# Substitutions in a nanobody modelled against a BrnT family toxin

The target was a bacterial BrnT family toxin: MRIEEFIWLPGIIEKILSKHHVTPEAAEQIFYNRPHYRLLEKGRIHGEDMYTASGQTDAGRYLIIFFIIKPSNKALIISARDMDRSERKYYGRKT

The starting design was a nanobody, numbered sequentially along its chain: DVQLQASGGGSVQAGGSLRLSCVASQNISEKYFKGWYRQVPGSQRERVALIHEFFILYAGSVEGRFTISRDNAKNSIYLQMNNLKPEDSAVYYCRAFFTDDYWGQGTQVTVSS

Here is the predicted structure of the unmutated complex.
């Protein structure tokens, strides 16, 4: 899966930044740094599945990104945060 | 183990309103997606509404008519259904999922014309 563009709904950027201290730039880096994808839920129509993308920023920060895949490989970002301990352990086994 | 109990279904005339409630037997982490699904006999369950932190998603067919909300102090989520149509008739299920996947038993909603 290759994500080509990102969709950030109004207010989501500010809330992720204030609650999780993740910038849009840091979240988007995950998708270019060989992320591990995990399917959370299949959508009813093509291009609407819900995923996580787990990986590291350029600076080495471990993030998990929640998103819906949209047509033309666009990611509708739901949330972005630091991995917790069990998520980092799982991620280490996959990479 | 977490158990979900959905309630608030019933019969209503088209144009009416209902409010569904779903109570969890214990606190469910904010990392979980929580939402409402519905099923008509012979069809697959369909997603109606989801909530995760501050993100909310509705099915196109219910957007503008249905509102999902939550009360974390009561371990509950709600679905306010306004301007109900006969095609909204279904069994409605609440769900919480992330690493685990929990479903309620469902509550029947019947909308007559």

All structures and binding effects described here were computed, and none was measured.

The nanobody sat against the target's strands, with its F33, L50, H52, F55 and F98 covering a hydrophobic surface that included target L40, M50, F66 and I78. Polar contacts surrounded this patch. Binder Y37, R47 and R95 converged on target E41, binder E53 hydrogen-bonded to target H20 and S79, and binder E30 and K31 formed salt bridges.

Round 1. K31R replaced a CDR1 lysine that paired with target D84 while lying against the like-charged target R81. Predicted affinity decreased. Arginine kept the same contacts, so they did not explain the loss, although its bulkier charged group may have been harder to accommodate beside R81.

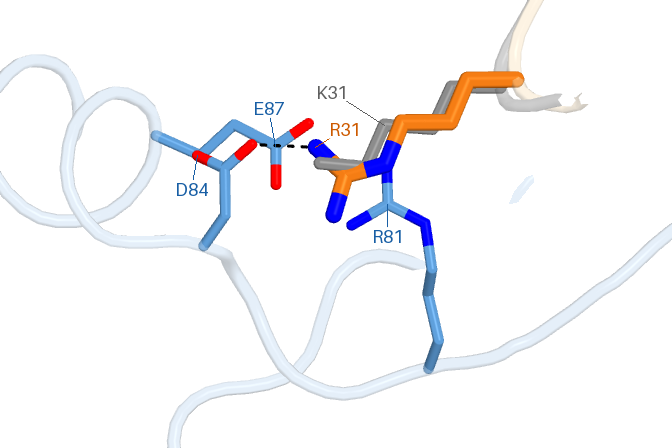
K31R beside target R81, D84 and E87, with the old side chain in gray, the new one in orange and target residues in blue. Dashes in these pictures mark polar contacts in a single prediction; a bond that most other predictions lack is treated as absent in the text.

Round 2. L57F enlarged a CDR2 leucine that only grazed target I68. The variant scored below the starting design. The ring brushed target E48 and I68 without packing firmly, which suggested that the extra bulk found little useful surface.

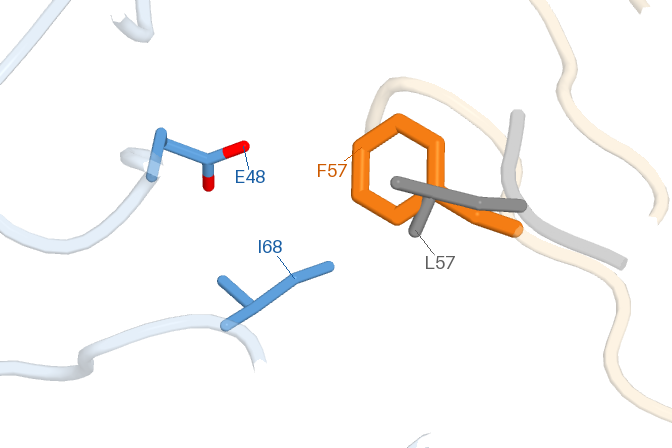
L57F with target E48 and I68.

Round 3. F33Y added a hydroxyl to the CDR1 ring that rested on target L40, M50, F66 and I78. Predicted affinity fell sharply. No reliable pose emerged, possibly because this hydrophobic patch offered the hydroxyl no hydrogen-bonding partner.

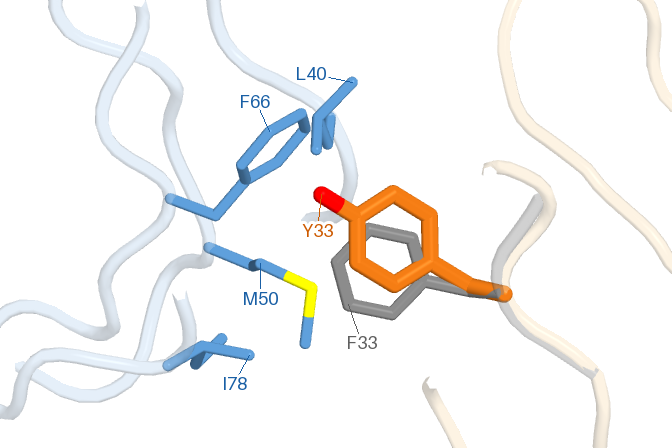
F33Y, overlaid on the earlier pose, with target L40, M50, F66 and I78.

Round 4. T99M lengthened a CDR3 residue that made marginal contact with target R38. Predicted binding was essentially unchanged, and the substitution was not kept. Methionine likewise only skimmed R38, while binder F98 gained contact with target E87. Position 99 seemed too peripheral to matter much.

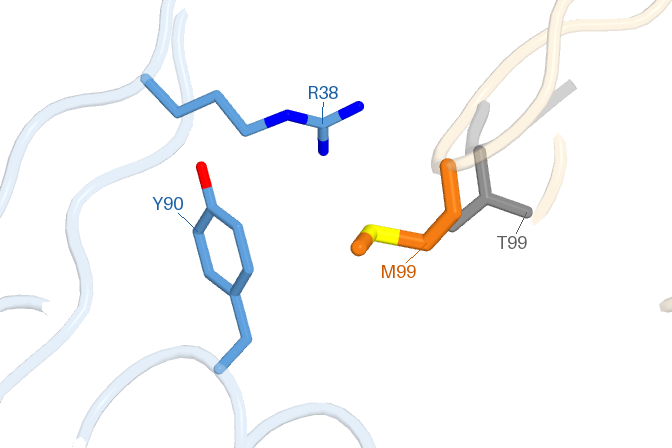
T99M with target R38 and Y90.

Round 5. L50K introduced a positive charge at a CDR2 leucine that leaned on target M50. The variant was predicted to bind far more weakly. Its placement was uncertain, but burying a charge against methionine was a plausible cost.

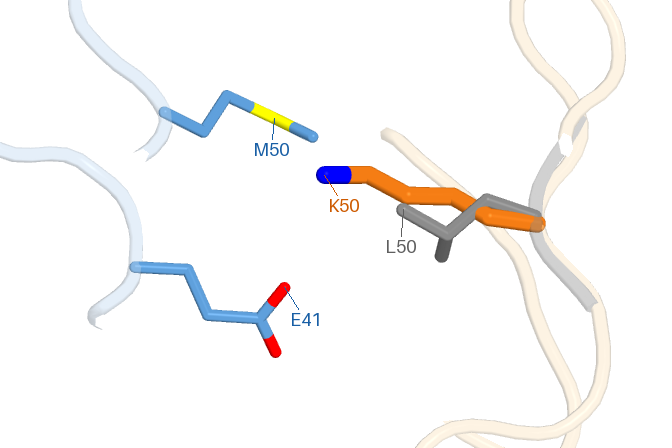
L50K, overlaid on the earlier pose, with target E41 and M50.

Round 6. F33R put arginine in place of the CDR1 ring covering target L40, M50, F66 and I78. Predicted binding was greatly reduced. The complex could not be modelled with confidence, probably because these nonpolar residues could not compensate a charged group for its loss of water.

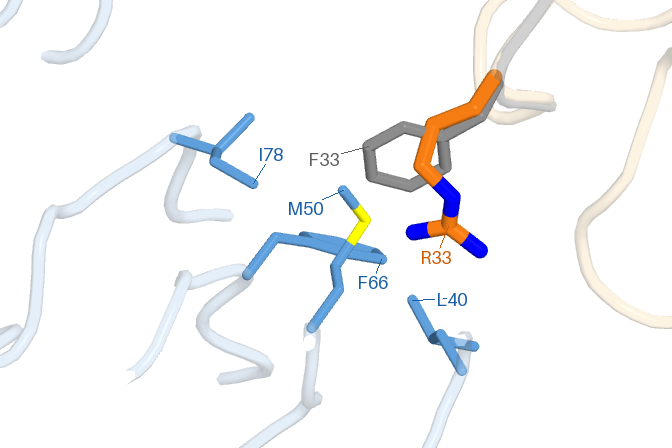
F33R, overlaid on the earlier pose, with target L40, M50, F66 and I78.

Round 7. E30D shortened the CDR1 glutamate that formed a salt bridge with target K19. Predicted affinity held about level, and E30 was retained. Aspartate made no lasting contact with the target, implying that the bridge had contributed little.

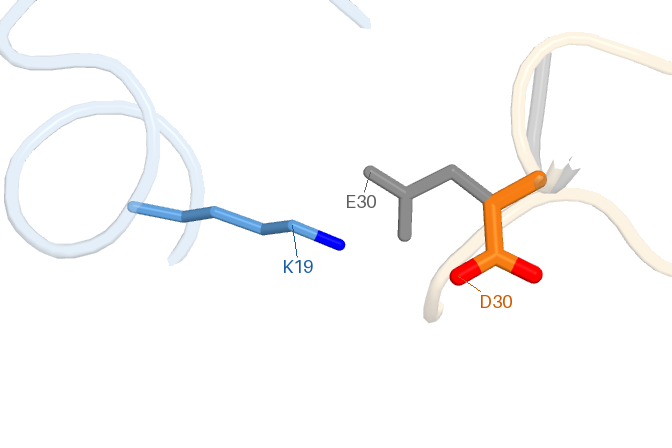
E30D with target K19.

Round 8. F54W enlarged the CDR2 ring lying against target I12, K15 and I16. The variant scored about the same as the starting design and was set aside. Tryptophan rested on target K15 and K19 instead, and binder F97 reached target M50. The new contacts apparently balanced those lost.

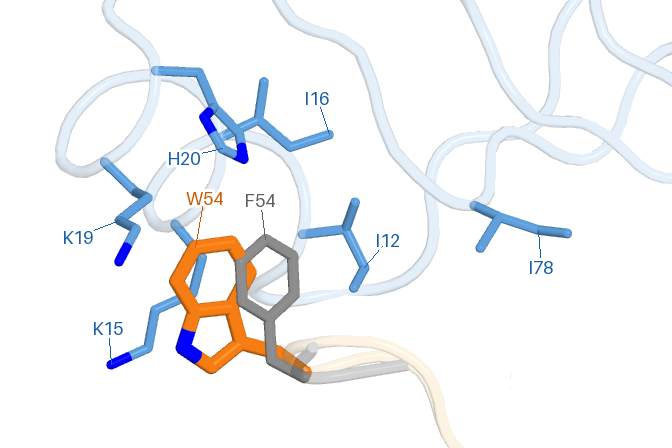
F54W with target I12, K15, I16, K19, H20 and I78.

Round 9. F98Y added a hydroxyl to a CDR3 phenylalanine that covered target L40 and F66 and made a backbone hydrogen bond with target R38. Predicted affinity increased, making this the best design so far. The ring still covered L40 and F66, and a hydrogen bond to target E87 replaced the one to R38. Binder F55 also gained contact with target L9. Tyrosine probably suited this site because it joined hydrophobic packing to a polar contact with a nearby acid.

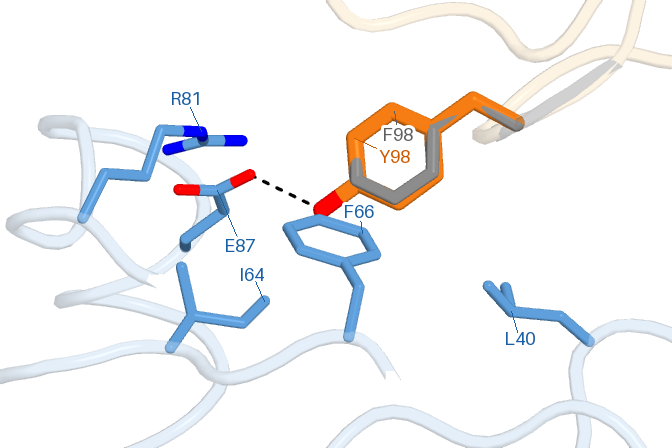
F98Y with target L40, I64, F66, R81 and E87.

Round 10. F33Y was repeated, now alongside Y98, at the CDR1 ring contacting target L40, M50, F66 and I78. It scored far below the best design so far. Again there was no dependable pose, consistent with a hydroxyl being unwelcome here whichever ring occupied position 98.

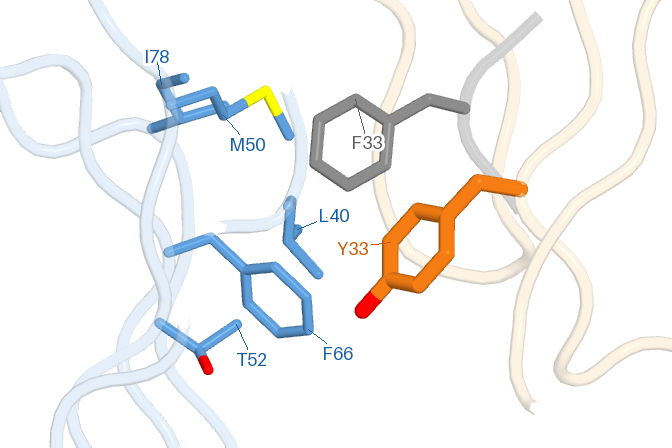
F33Y with target L40, M50, T52, F66 and I78.

Round 11. F33V exchanged the same ring, on the same target patch, for a small branched hydrophobic side chain. Predicted affinity dropped steeply. The variant had no well-defined pose, so the cause was unclear, but nonpolar character alone was evidently insufficient.

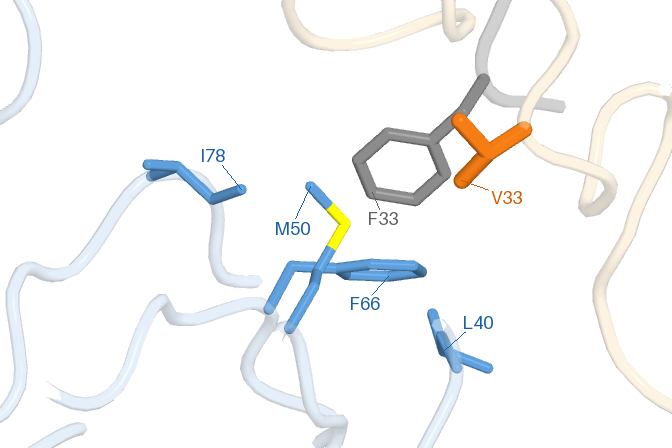
F33V, overlaid on the earlier pose, with target L40, M50, F66 and I78.

Round 12. F55T placed a small polar residue at a CDR2 ring that touched target L9, I68, L76 and I78. Predicted binding was little changed, and F55 stayed. Threonine packed against target I12 and I78 and hydrogen-bonded to the I78 backbone. Binder H52 gained target F66 and binder F54 gained target I12 and I16, while binder L50 left target M50. The hydrogen bond and repacking may have offset the missing ring.

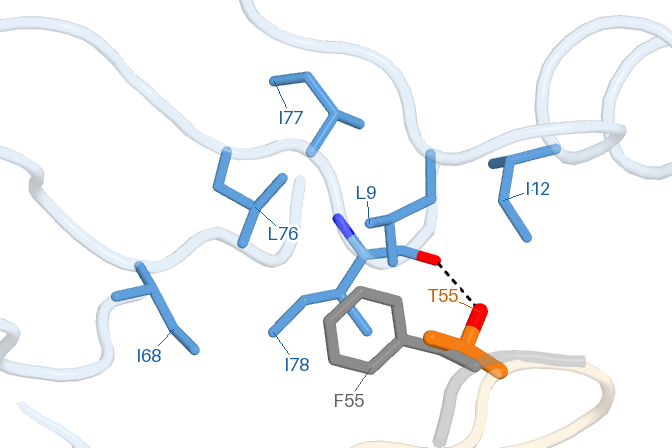
F55T with target L9, I12, I68, L76, I77 and I78.

Round 13. R95Y replaced the CDR3 arginine that formed a salt bridge with target E41. A large decrease in predicted affinity followed. The nanobody adopted a different pose, with the tyrosine against target P10, suggesting that the charge pair had helped fix its orientation.

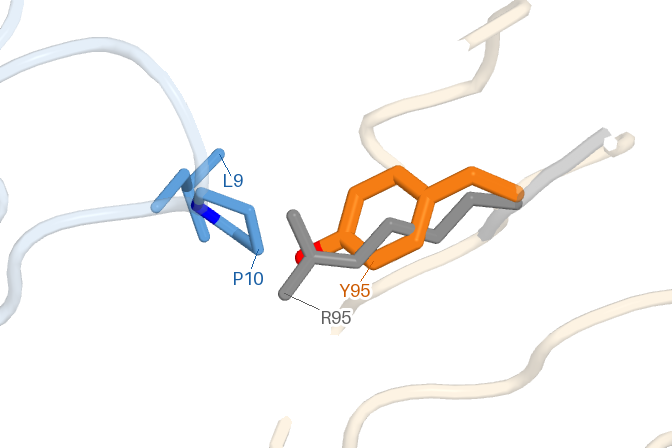
R95Y with target L9 and P10, the earlier binder overlaid on the variant's pose.

Round 14. E53P substituted proline for the CDR2 glutamate that rested on target H20 and hydrogen-bonded to both H20 and S79. Predicted binding was severely reduced. No convincing pose was found. Proline's side chain could make neither hydrogen bond, and its rigid ring may also have distorted the loop.

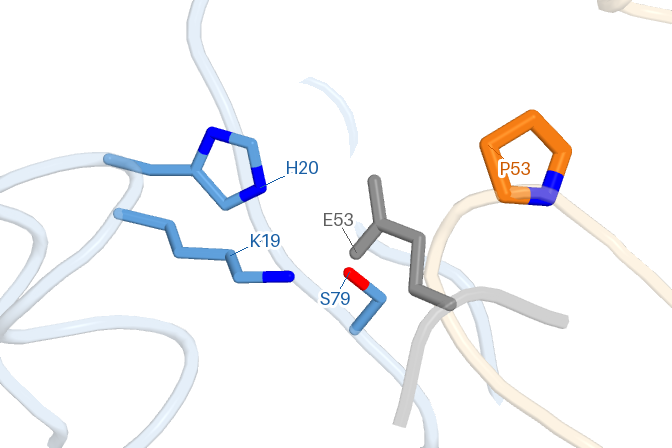
E53P, overlaid on the earlier pose, with target K19, H20 and S79.

Round 15. Y98R replaced the CDR3 tyrosine that covered target L40 and F66 and hydrogen-bonded to target E87. The variant was predicted to bind much more weakly. Its position on the target was unresolved. Although arginine could in principle pair with E87, it probably made a poor substitute for an aromatic ring over L40 and F66.

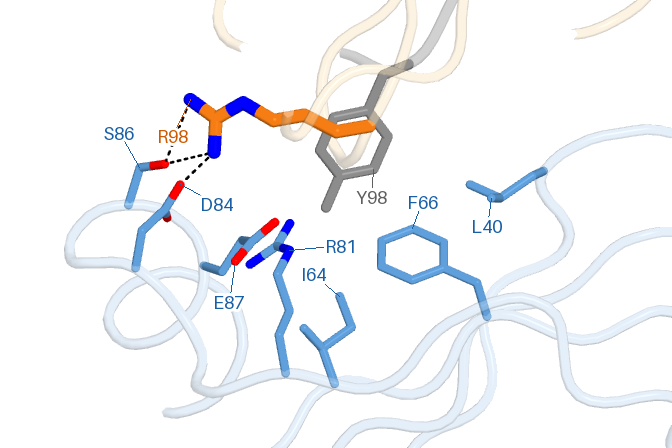
Y98R, overlaid on the earlier pose, with target L40, I64, F66, R81, D84, S86 and E87.

Round 16. F33P put proline in place of the CDR1 ring packed against target L40, M50, F66 and I78. Predicted affinity rose, and the substitution was kept. Proline touched only M50 and F66. Meanwhile, binder K31 packed against target D84, binder H52 reached target F66, and binder F55 exchanged target I68 for I12. Proline may have held the backbone in a favorable shape that let its neighbors settle, though the contacts alone did not explain why it differed so much from valine.

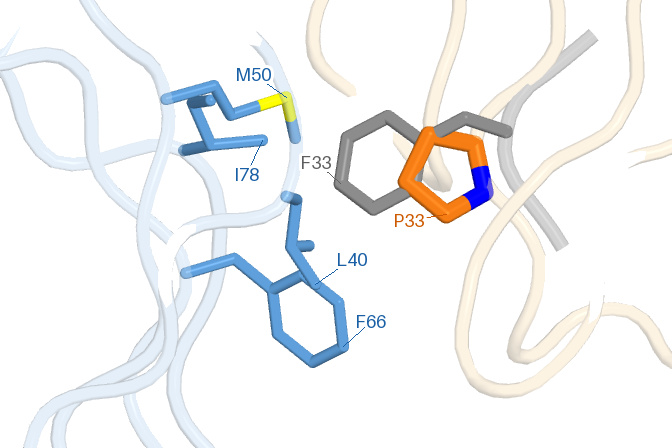
F33P with target L40, M50, F66 and I78.

The best design overall carried F98Y and F33P, had a confidently modelled interface, and was predicted to bind far more tightly than the starting design.

Its sequence was: DVQLQASGGGSVQAGGSLRLSCVASQNISEKYPKGWYRQVPGSQRERVALIHEFFILYAGSVEGRFTISRDNAKNSIYLQMNNLKPEDSAVYYCRAFYTDDYWGQGTQVTVSS

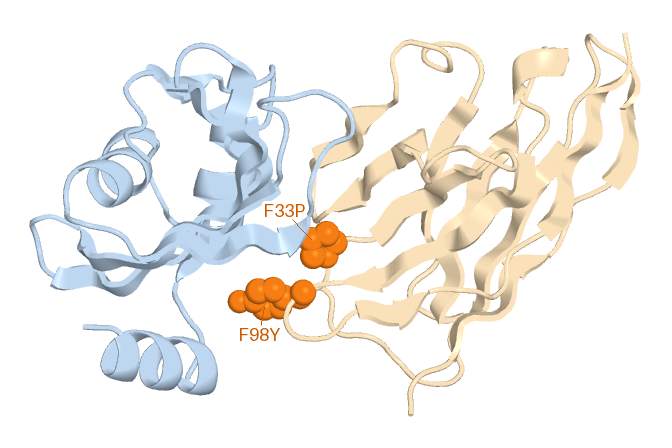
The final complex, with the target in pale blue, the binder in pale orange and the F33P and F98Y side chains as orange spheres.

The predictions favored nonpolar coverage of target L40, M50 and F66, bordered by well-placed polar groups. Binder position 98 called for an aromatic ring, preferably tyrosine reaching target E87. Position 33 was selective: proline did best and phenylalanine was accepted, but tyrosine, arginine and valine were strongly disfavored. The predictions also favored keeping binder L50 against target M50, binder R95 paired with target E41, and binder E53 bonded to target H20 and S79, although each was tested with only one replacement.

Binder positions 30, 54, 55 and 99 tolerated the substitutions tried without a predicted gain, while lysine was preferred to arginine at 31 and leucine to phenylalanine at 57. The main things to avoid were positive charges over the hydrophobic patch, hydroxyls with no partner, and removal of the polar contacts at binder positions 53 and 95.